# Mutating a nanobody against ImuA

The target was ImuA, a translesion DNA synthesis-associated protein from Alteromonas.

Target sequence: MSALITHLKNKQLVWQASQQAQTAAAKIATGVAELDQALNGGFPKQGVVRINSVMGIGELKLCMPIIQQRQQDKRQLFVMAPPVQINAEMLIAHDIAIEQVFFVANDDKANQLWACEQCLKSGLCHTVLLWQSKLSLTQAKRLQVAAEQGDCLLLLFEYNSVAQPLPISLSMNLSREQDVLHINIAKQRGGWPVSDLTVKHTLNSIRQRYQTVAQPHTKNNIVALHAQR

Starting nanobody, numbered sequentially: DVQLVESGGGLVQPGGSLRLSCAASGDISGILGMGWYRQAPGKQRELVATITSNGVTKYADSVKGRFTISRDNAKNTVYLQMNSLRPEDTAVYYCNALRLDSEGNLGPYWGQGTLVTVSS

Predicted structure:
């Protein structure tokens, strides 16, 4: 094979390896076909995913298929500083194994970030949920590194935040008009930003119904009753 | 609180085996899981293997198929069986435990580390 053909193949192999890394990275489908296509398969298996929206537009519901798939590795789910009570019956309705769900009590934002980092890097969690806005670049980098160290996914819910580039795996802004979800992918590692993605996404009110009847269970994974009080 | 005592490190030839032990003592209620990290000279500490309190194991890709983590609940001890050792496995190995207390406070605990050297 001539040196020119070898050179062109080497150049293409570098390009193909970059594309294959983008498409071959472990991805977790959201179940929203247009979003999964724009994300080259869905959410990353590990790292930080930032989801910025107003509260209550289905931002958590959009992530339920992700959490359901992540729990297949049978590690733990950690829930930190939820803005509303999340109860066992809601999780059961989404096929979440509640015995491996832990709520971490923390009123202080710095302590929340510290606890989040510990859970992420522990290797014991498949997913961590955190509701906190306005992370610094340093804070976001620490969480991204911790998630990579522990092979863990952080779902970071921000409310009414301003756009800031963060050194994380995925950043999205969501808005909703009735059954239409508007998605801006501000950043994704191994891919390109995507503006103005519009998808049909129907909300069910099951989350609100279960929040009014929740009672924690008695297992060790329910020690986090403190986080709900 | 929780004390972690590691043992079993040492010098071994490539292809050899070692078994690390980590005994947990003190207030061990609420331990959600334990695991092993390692740090090679000049590198960041990296996850090697973990085991949850209900027995779920996870391994780094670099050690999968060669290392096995296990737990003896009666002794509150976690083991790392390291087979087919390679020079790149040379590191200080740290035991870790994650504990969530009854008030919902998170407390990671670390051992002092045990050196593993793989050299011909």
């Amino acid at each position: 094979m001539s040196a020119l053909i070898t050179h062109l193949k080497n150049k293409q192999l570098v390009w193909q390896a970059s594309q294959q890394a983008q498409t071959a990275a472990a991805k977790i489908a959201t179940g929203v076909a247009e979003l999964d296509q724009a994300l080259n398969g869905g959410f990353p298996k590990q790292g930080v995913v930032r989801i910025n929206s107003v509260m209550g537009i289905g931002e958590l519901k959009l992530c339920m298929p992700i959490i359901q798939q992540r729990q297949q590795d049978k590690r733990q789910l950690f829930v930190m500083a939820p803005p509303v009570q999340i109860n066992a019956e809601m999780l059961i309705a989404h096929d979440i194994a509640i015995e491996q769900v832990f709520f971490v009590a923390n009123d202080d934002k710095a302590n929340q970030l510290w606890a989040c980092e510990q859970c992420l890097k522990s290797g014991l969690c498949h997913t961590v949920l955190l509701w906190q806005s306005k992370l610094s670049l340093t804070q976001a980098k620490r969480l991204q590194v911790a998630a990579e160290q522990g092979d863990c996914l952080l779902l970071l819910f921000e409310y009414n935040s301003v756009a800031q580039p963060l050194p994380i795996s995925l950043s999205m802004n969501l808005s909703r008009e009735q059954d239409v979800l508007h998605i801006n992918i501000a950043k994704q590692r191994g891919g390109w930003p995507v503006s103005d993605l519009t998808v049909k996404h129907t909300l069910n009110s099951i989350r609100q119904r279960y929040q009014t009847v929740a009672q924690p269970h008695t297992k060790n994974n329910i020690v986090a009753l403190h986080a709900q009080r | 609180d929780v004390q972690l005592v590691e043992s079993g490190g040492g010098l071994v030839q490539p292809g050899g085996s070692l078994r690390l032990s980590c005994a947990a003592s003190g207030d061990i209620s609420g331990i959600l899981g334990m695991g092993w990290y390692r740090q090679a000279p000049g590198k960041q500490r990296e996850l090697v293997a973990t085991i949850t309190s209900n027995g779920v194991t996870k391994y780094a890709d670099s050690v999968k198929g060669r290392f096995t983590i296990s737990r003896d609940n009666a002794k509150n001890t976690v083991y790392l069986q390291m087979n087919s050792l390679r020079p790149e496995d040379t590191a200080v190995y740290y035991c870790n435990a994650l504990r969530l207390d009854s008030e919902g406070n998170l407390g990671p605990y670390w051992g002092q580390g045990t050196l593993v050297t793989v050299s011909s």

All structures and binding changes described here were predicted by computation, not observed in experiments.

## Trial 1: N54Q+V56Q

With N54Q+V56Q in CDR2, the modelled interaction got weaker. Gln54, like the asparagine before it, only grazed target Gln100, and Gln56 kept valine's contact with target Lys74. The longer amides added no hydrogen bond, while the pose shifted and binder Leu100 left target Phe102. The starting design remained the current lead.

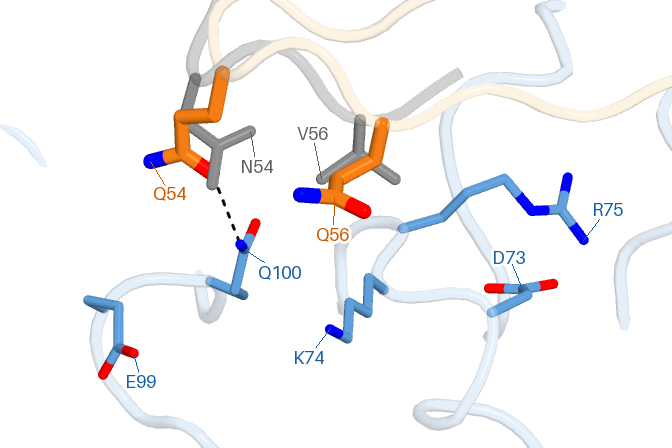
N54Q+V56Q near target Lys74 and Gln100, with old side chains gray, new ones orange and target residues blue. Here and below, any dashes link polar atoms that lie close in one sampled model; the text goes by what most predictions agree on, which may be fewer bonds.

## Trial 2: K58H+G104N

The calculation favored K58H+G104N, which became the current lead. In CDR2, Lys58 had formed a salt bridge with target Asp151 but sat near the positive target Arg75. The mostly neutral histidine packed against both and hydrogen-bonded to Asp151. In CDR3, Asn104 traded glycine's backbone hydrogen bond with target Ala105 for one with His226, and touched Leu225. Either mutation could have supplied the gain.

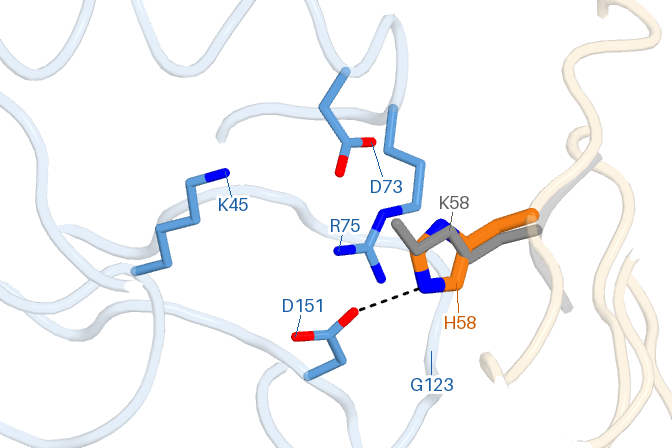
K58H beside target Arg75 and Asp151.

## Trial 3: V56M+L106F

V56M+L106F made the modelled interaction much weaker and was discarded. Met56 kept target Lys74 but lost Arg75. In CDR3, Phe106 retained leucine's contacts with target Ala115, Gln118 and Cys119, exchanging Leu225 for Trp114. Binder Leu32 also lost its backbone hydrogen bond to target Gln76, so the added bulk may have disturbed the wider fit.

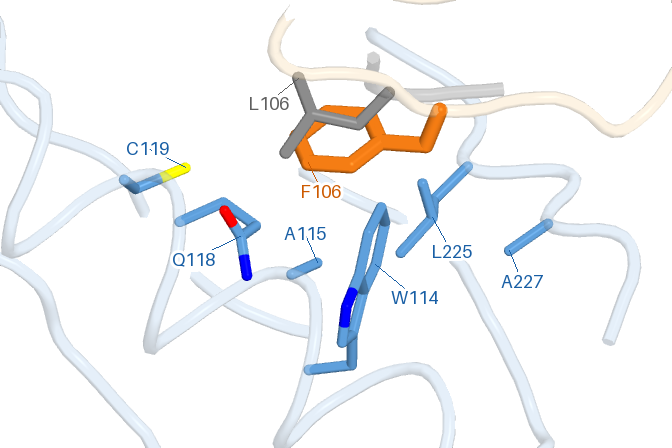
L106F against target Trp114, Ala115, Gln118 and Cys119.

## Trial 4: T50L+Y109T

T50L+Y109T was strongly disfavored by the calculation and was dropped. No reliable binding arrangement emerged. Thr50 in CDR2 had packed against target Gly123 and Leu124 and hydrogen-bonded to the Gly123 backbone, which leucine's side chain cannot do. That loss was a plausible cause, although Tyr109 in CDR3, without a stable target contact, might have supported its own loop.

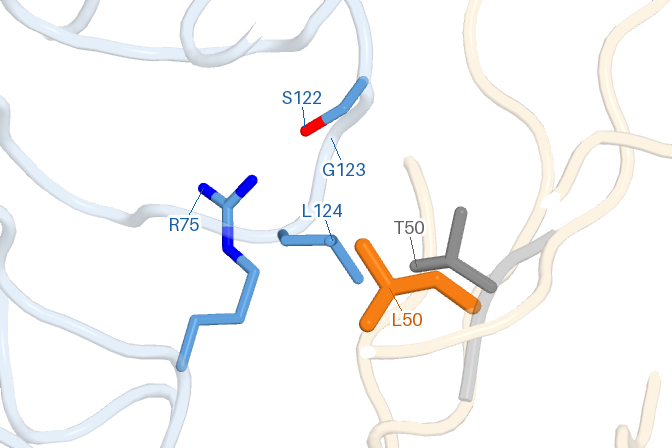
T50L near target Gly123 and Leu124.

## Trial 5: S102V

The modelled interaction grew stronger with S102V alone, giving a new lead. Ser102 in CDR3 had made no lasting contact, whereas valine packed against target Val104, Asn106, Asn111, Ala115 and Ile222. The pose shifted, bringing binder Leu100 onto target Trp114 and Gln118. Burying a small nonpolar side chain probably helped.

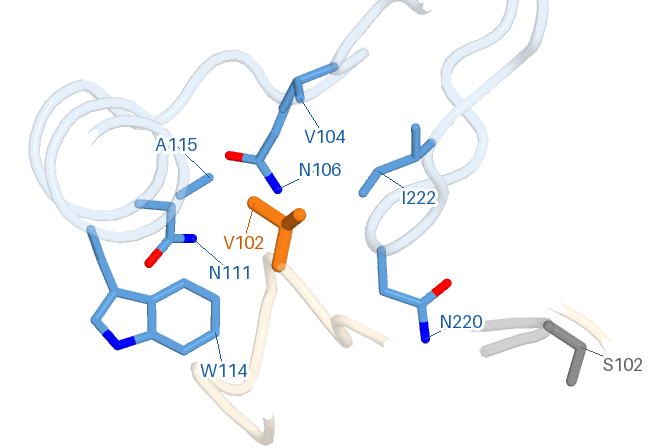
S102V near target Val104, Ala115 and Ile222, with the old binder overlaid on the new pose.

## Trial 6: L98I+L100I

The CDR3 pair L98I+L100I weakened the modelled interaction greatly and was not kept. Ile98 preserved contacts with target Ser122 and Leu124, but Ile100 lost Trp114 and Gln118 and merely brushed Val104 as the pose shifted. Isoleucine branches closer to the backbone than leucine, a shape that may have fitted poorly at position 100.

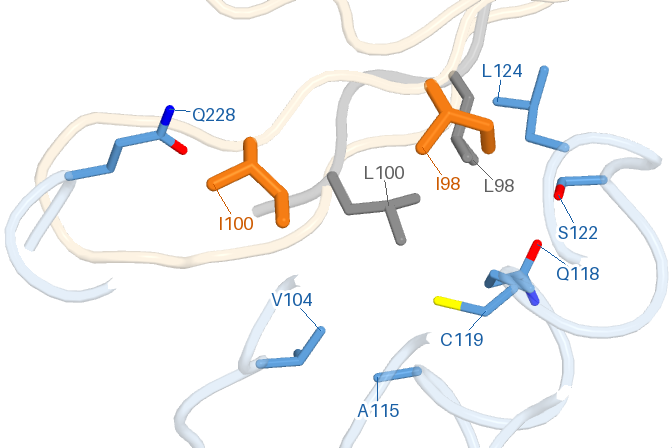
L98I+L100I near target Val104, Gln118, Ser122 and Leu124.

## Trial 7: N54Q+P108S

N54Q+P108S was favored by the calculation and became the current lead. This time Gln54 hydrogen-bonded to target Gln76. In CDR3, Pro108 had only packed against target Gln118; serine, with its hydroxyl, also hydrogen-bonded to it and touched Trp114. The pose shifted, returning binder Leu100 to target Phe102 and letting binder Asn104 bond to the backbone of target Phe103 and Ala105. The contributions of the two mutations could not be separated.

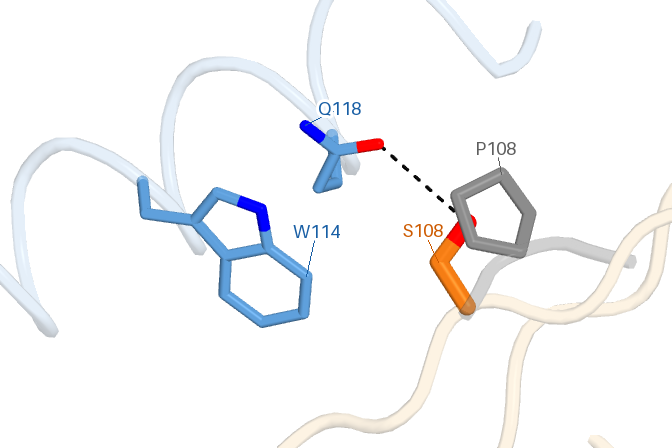
P108S beside target Trp114 and Gln118.

## Trial 8: V56A

V56A left the modelled interaction essentially unchanged, so the lead kept valine. Alanine still touched target Lys74 but no longer reached Arg75, suggesting that this second contact contributed little.

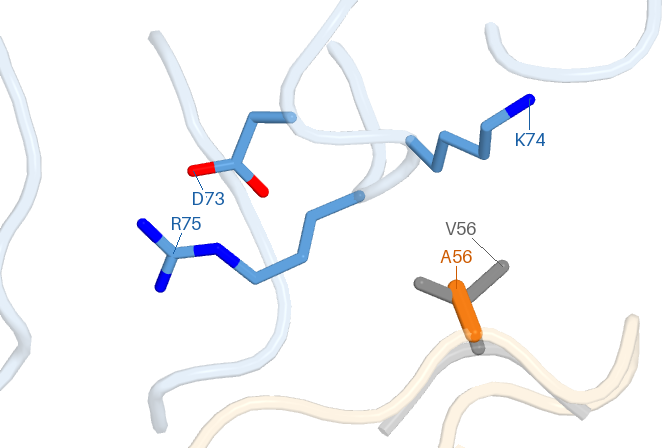
V56A beside target Lys74 and Arg75.

## Trial 9: L98I+E103R

The calculation was about neutral toward L98I+E103R, and the lead stood. Ile98 held target Ser122 and Leu124 while giving up Gln118 and Cys119. In CDR3, Arg103 only skimmed target Ala105, as glutamate had, so the charge reversal found no partner. This tolerance pointed to L100I as the likelier liability in trial 6, though the lead had since changed.

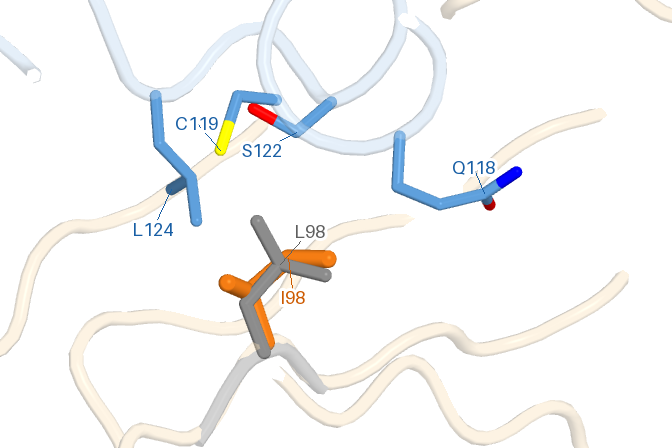
L98I near target Gln118, Cys119, Ser122 and Leu124.

## Trial 10: H58R

H58R made no clear difference to the modelled interaction and was not adopted. Arginine restored a salt bridge to target Asp151 but again placed positive charge near target Arg75. Framework Tyr37 and Leu47 lost contacts with target Ser122 and Gly123, respectively. The gains and losses may have cancelled.

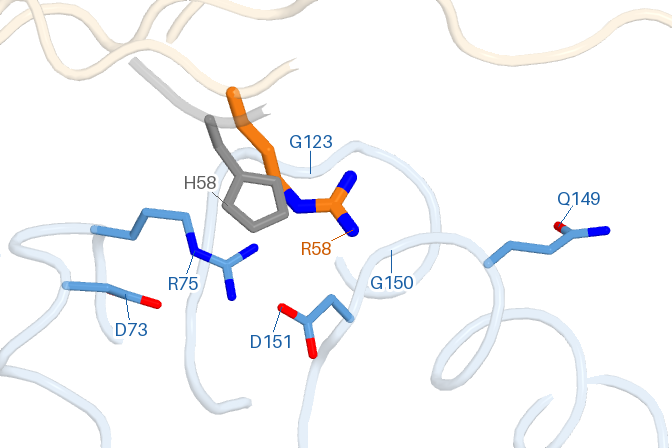
H58R beside target Arg75 and Asp151.

## Trial 11: L32Y+E103R

L32Y+E103R was disfavored by the calculation and set aside. In CDR1, Tyr32 still hydrogen-bonded to target Gln76 and packed against Phe78 and Phe102, adding packing with Gln76 and Leu124. Arg103 remained peripheral, and binder Leu98 lost target Gln118. Given trial 9, tyrosine was the likelier cause, although its extra contacts did not explain the decline.

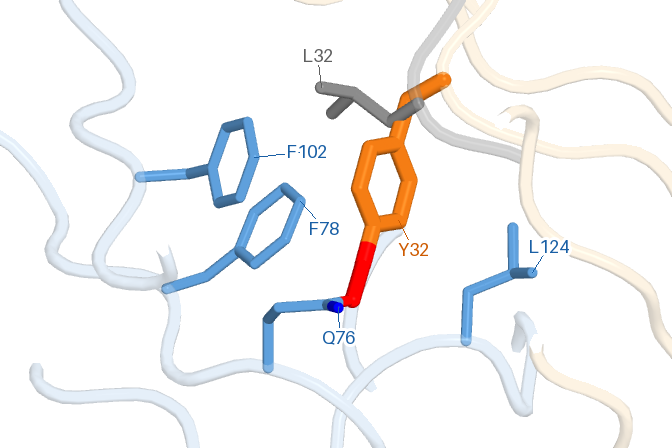
L32Y among target Gln76, Phe78, Phe102 and Leu124.

## Trial 12: L32H

With L32H, the modelled interaction weakened, and leucine stayed. Histidine retained target Phe102 but lost Phe78 and the backbone hydrogen bond to Gln76. Together with the tyrosine result, this suggested that the aromatic patch suited a flexible aliphatic side chain better than a ring bearing polar atoms.

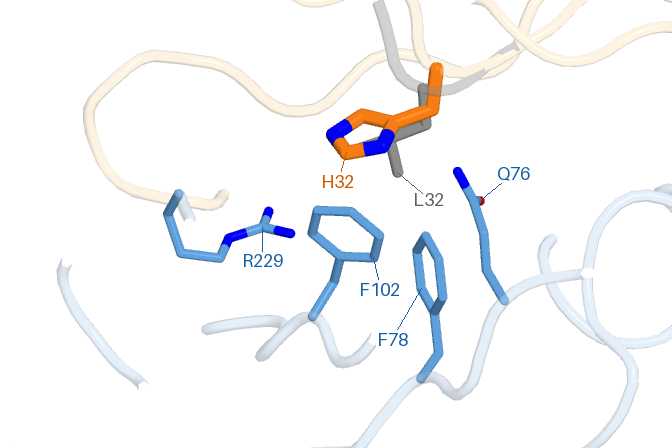
L32H near target Gln76, Phe78 and Phe102.

## Trial 13: V56Y+N104L

The calculation disfavored V56Y+N104L, leaving the lead in place. Tyr56 touched target Lys74 but not Arg75, a loss that alanine had tolerated. Leu104 kept the backbone bond with target Ala105 but, lacking an amide side chain, lost the hydrogen bond to target Phe103. Either that loss or tyrosine's bulk could have been responsible.

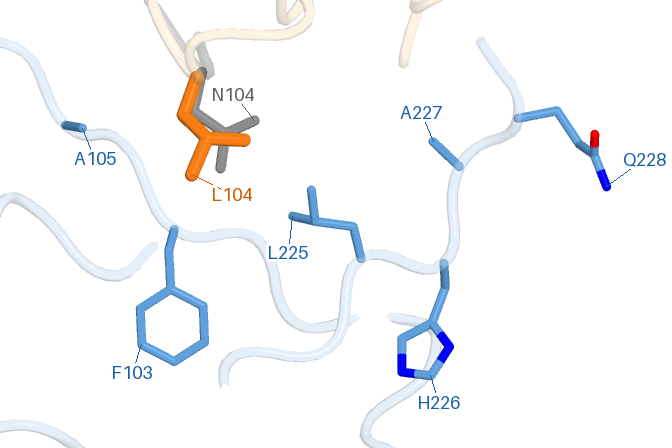
N104L beside target Phe103 and Ala105.

## Trial 14: D101I

D101I gave a weaker modelled interaction and was rejected. Neither aspartate nor isoleucine at this CDR3 position made a persistent target contact. However, binder Leu98 lost target Gln118 and Ser122, and binder Leu106 lost its backbone bond to target Asn106. Asp101 may have helped shape the loop.

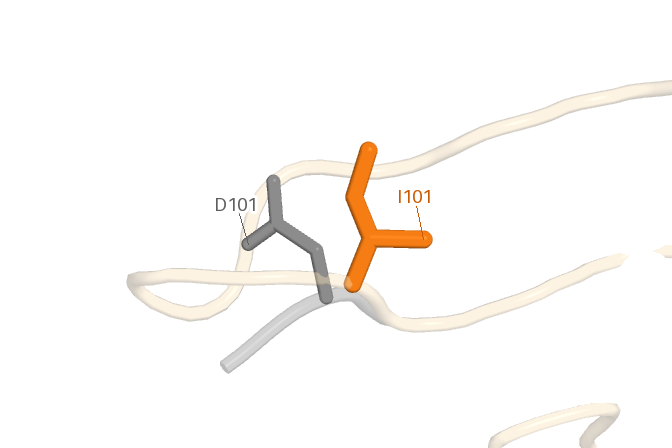
D101I, with no target residue close enough to be drawn.

## The final design: N54Q+K58H+S102V+G104N+P108S

The best design came from trial 7, and its modelled interaction was much stronger than that of the starting nanobody.

Final sequence: DVQLVESGGGLVQPGGSLRLSCAASGDISGILGMGWYRQAPGKQRELVATITSQGVTHYADSVKGRFTISRDNAKNTVYLQMNSLRPEDTAVYYCNALRLDVENNLGSYWGQGTLVTVSS

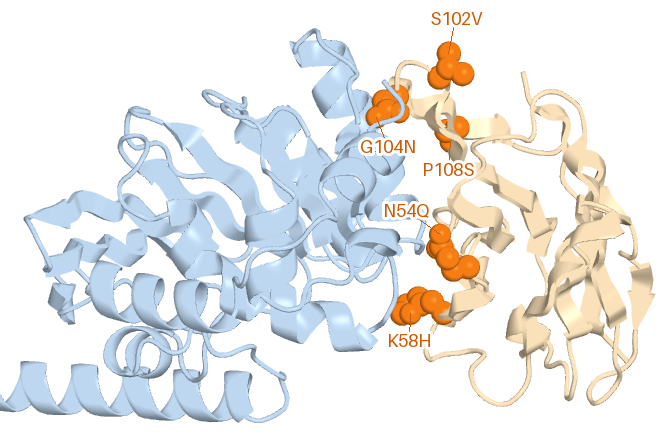
The final complex, with the target pale blue, the binder pale orange and mutated side chains as orange spheres.

## What the target wants from a binder

The predictions favored a leucine-rich nonpolar core. Binder Leu32 and Leu100 met target Phe102, Leu98 reached target Leu124, and Leu106 covered the target helix from Trp114 to Cys119. Valine was favored over serine at binder position 102, although its packing did not persist in the final pose.

Around this core, the favored designs placed uncharged hydrogen-bonding side chains. Binder Tyr37 and Thr50 engaged the backbone of target residues 121 to 123, Gln54 met target Gln76, Asn104 the target Phe103 backbone, and Ser108 target Gln118. Opposite target Asp151, histidine and arginine served about equally at binder position 58.

The predictions argued against polar rings at binder position 32 and isoleucine at 101. More tentatively, since these mutations came in pairs, they discouraged side chains larger than valine at 56, phenylalanine at 106, isoleucine at 100, leucine at 50 or 104, and threonine at 109.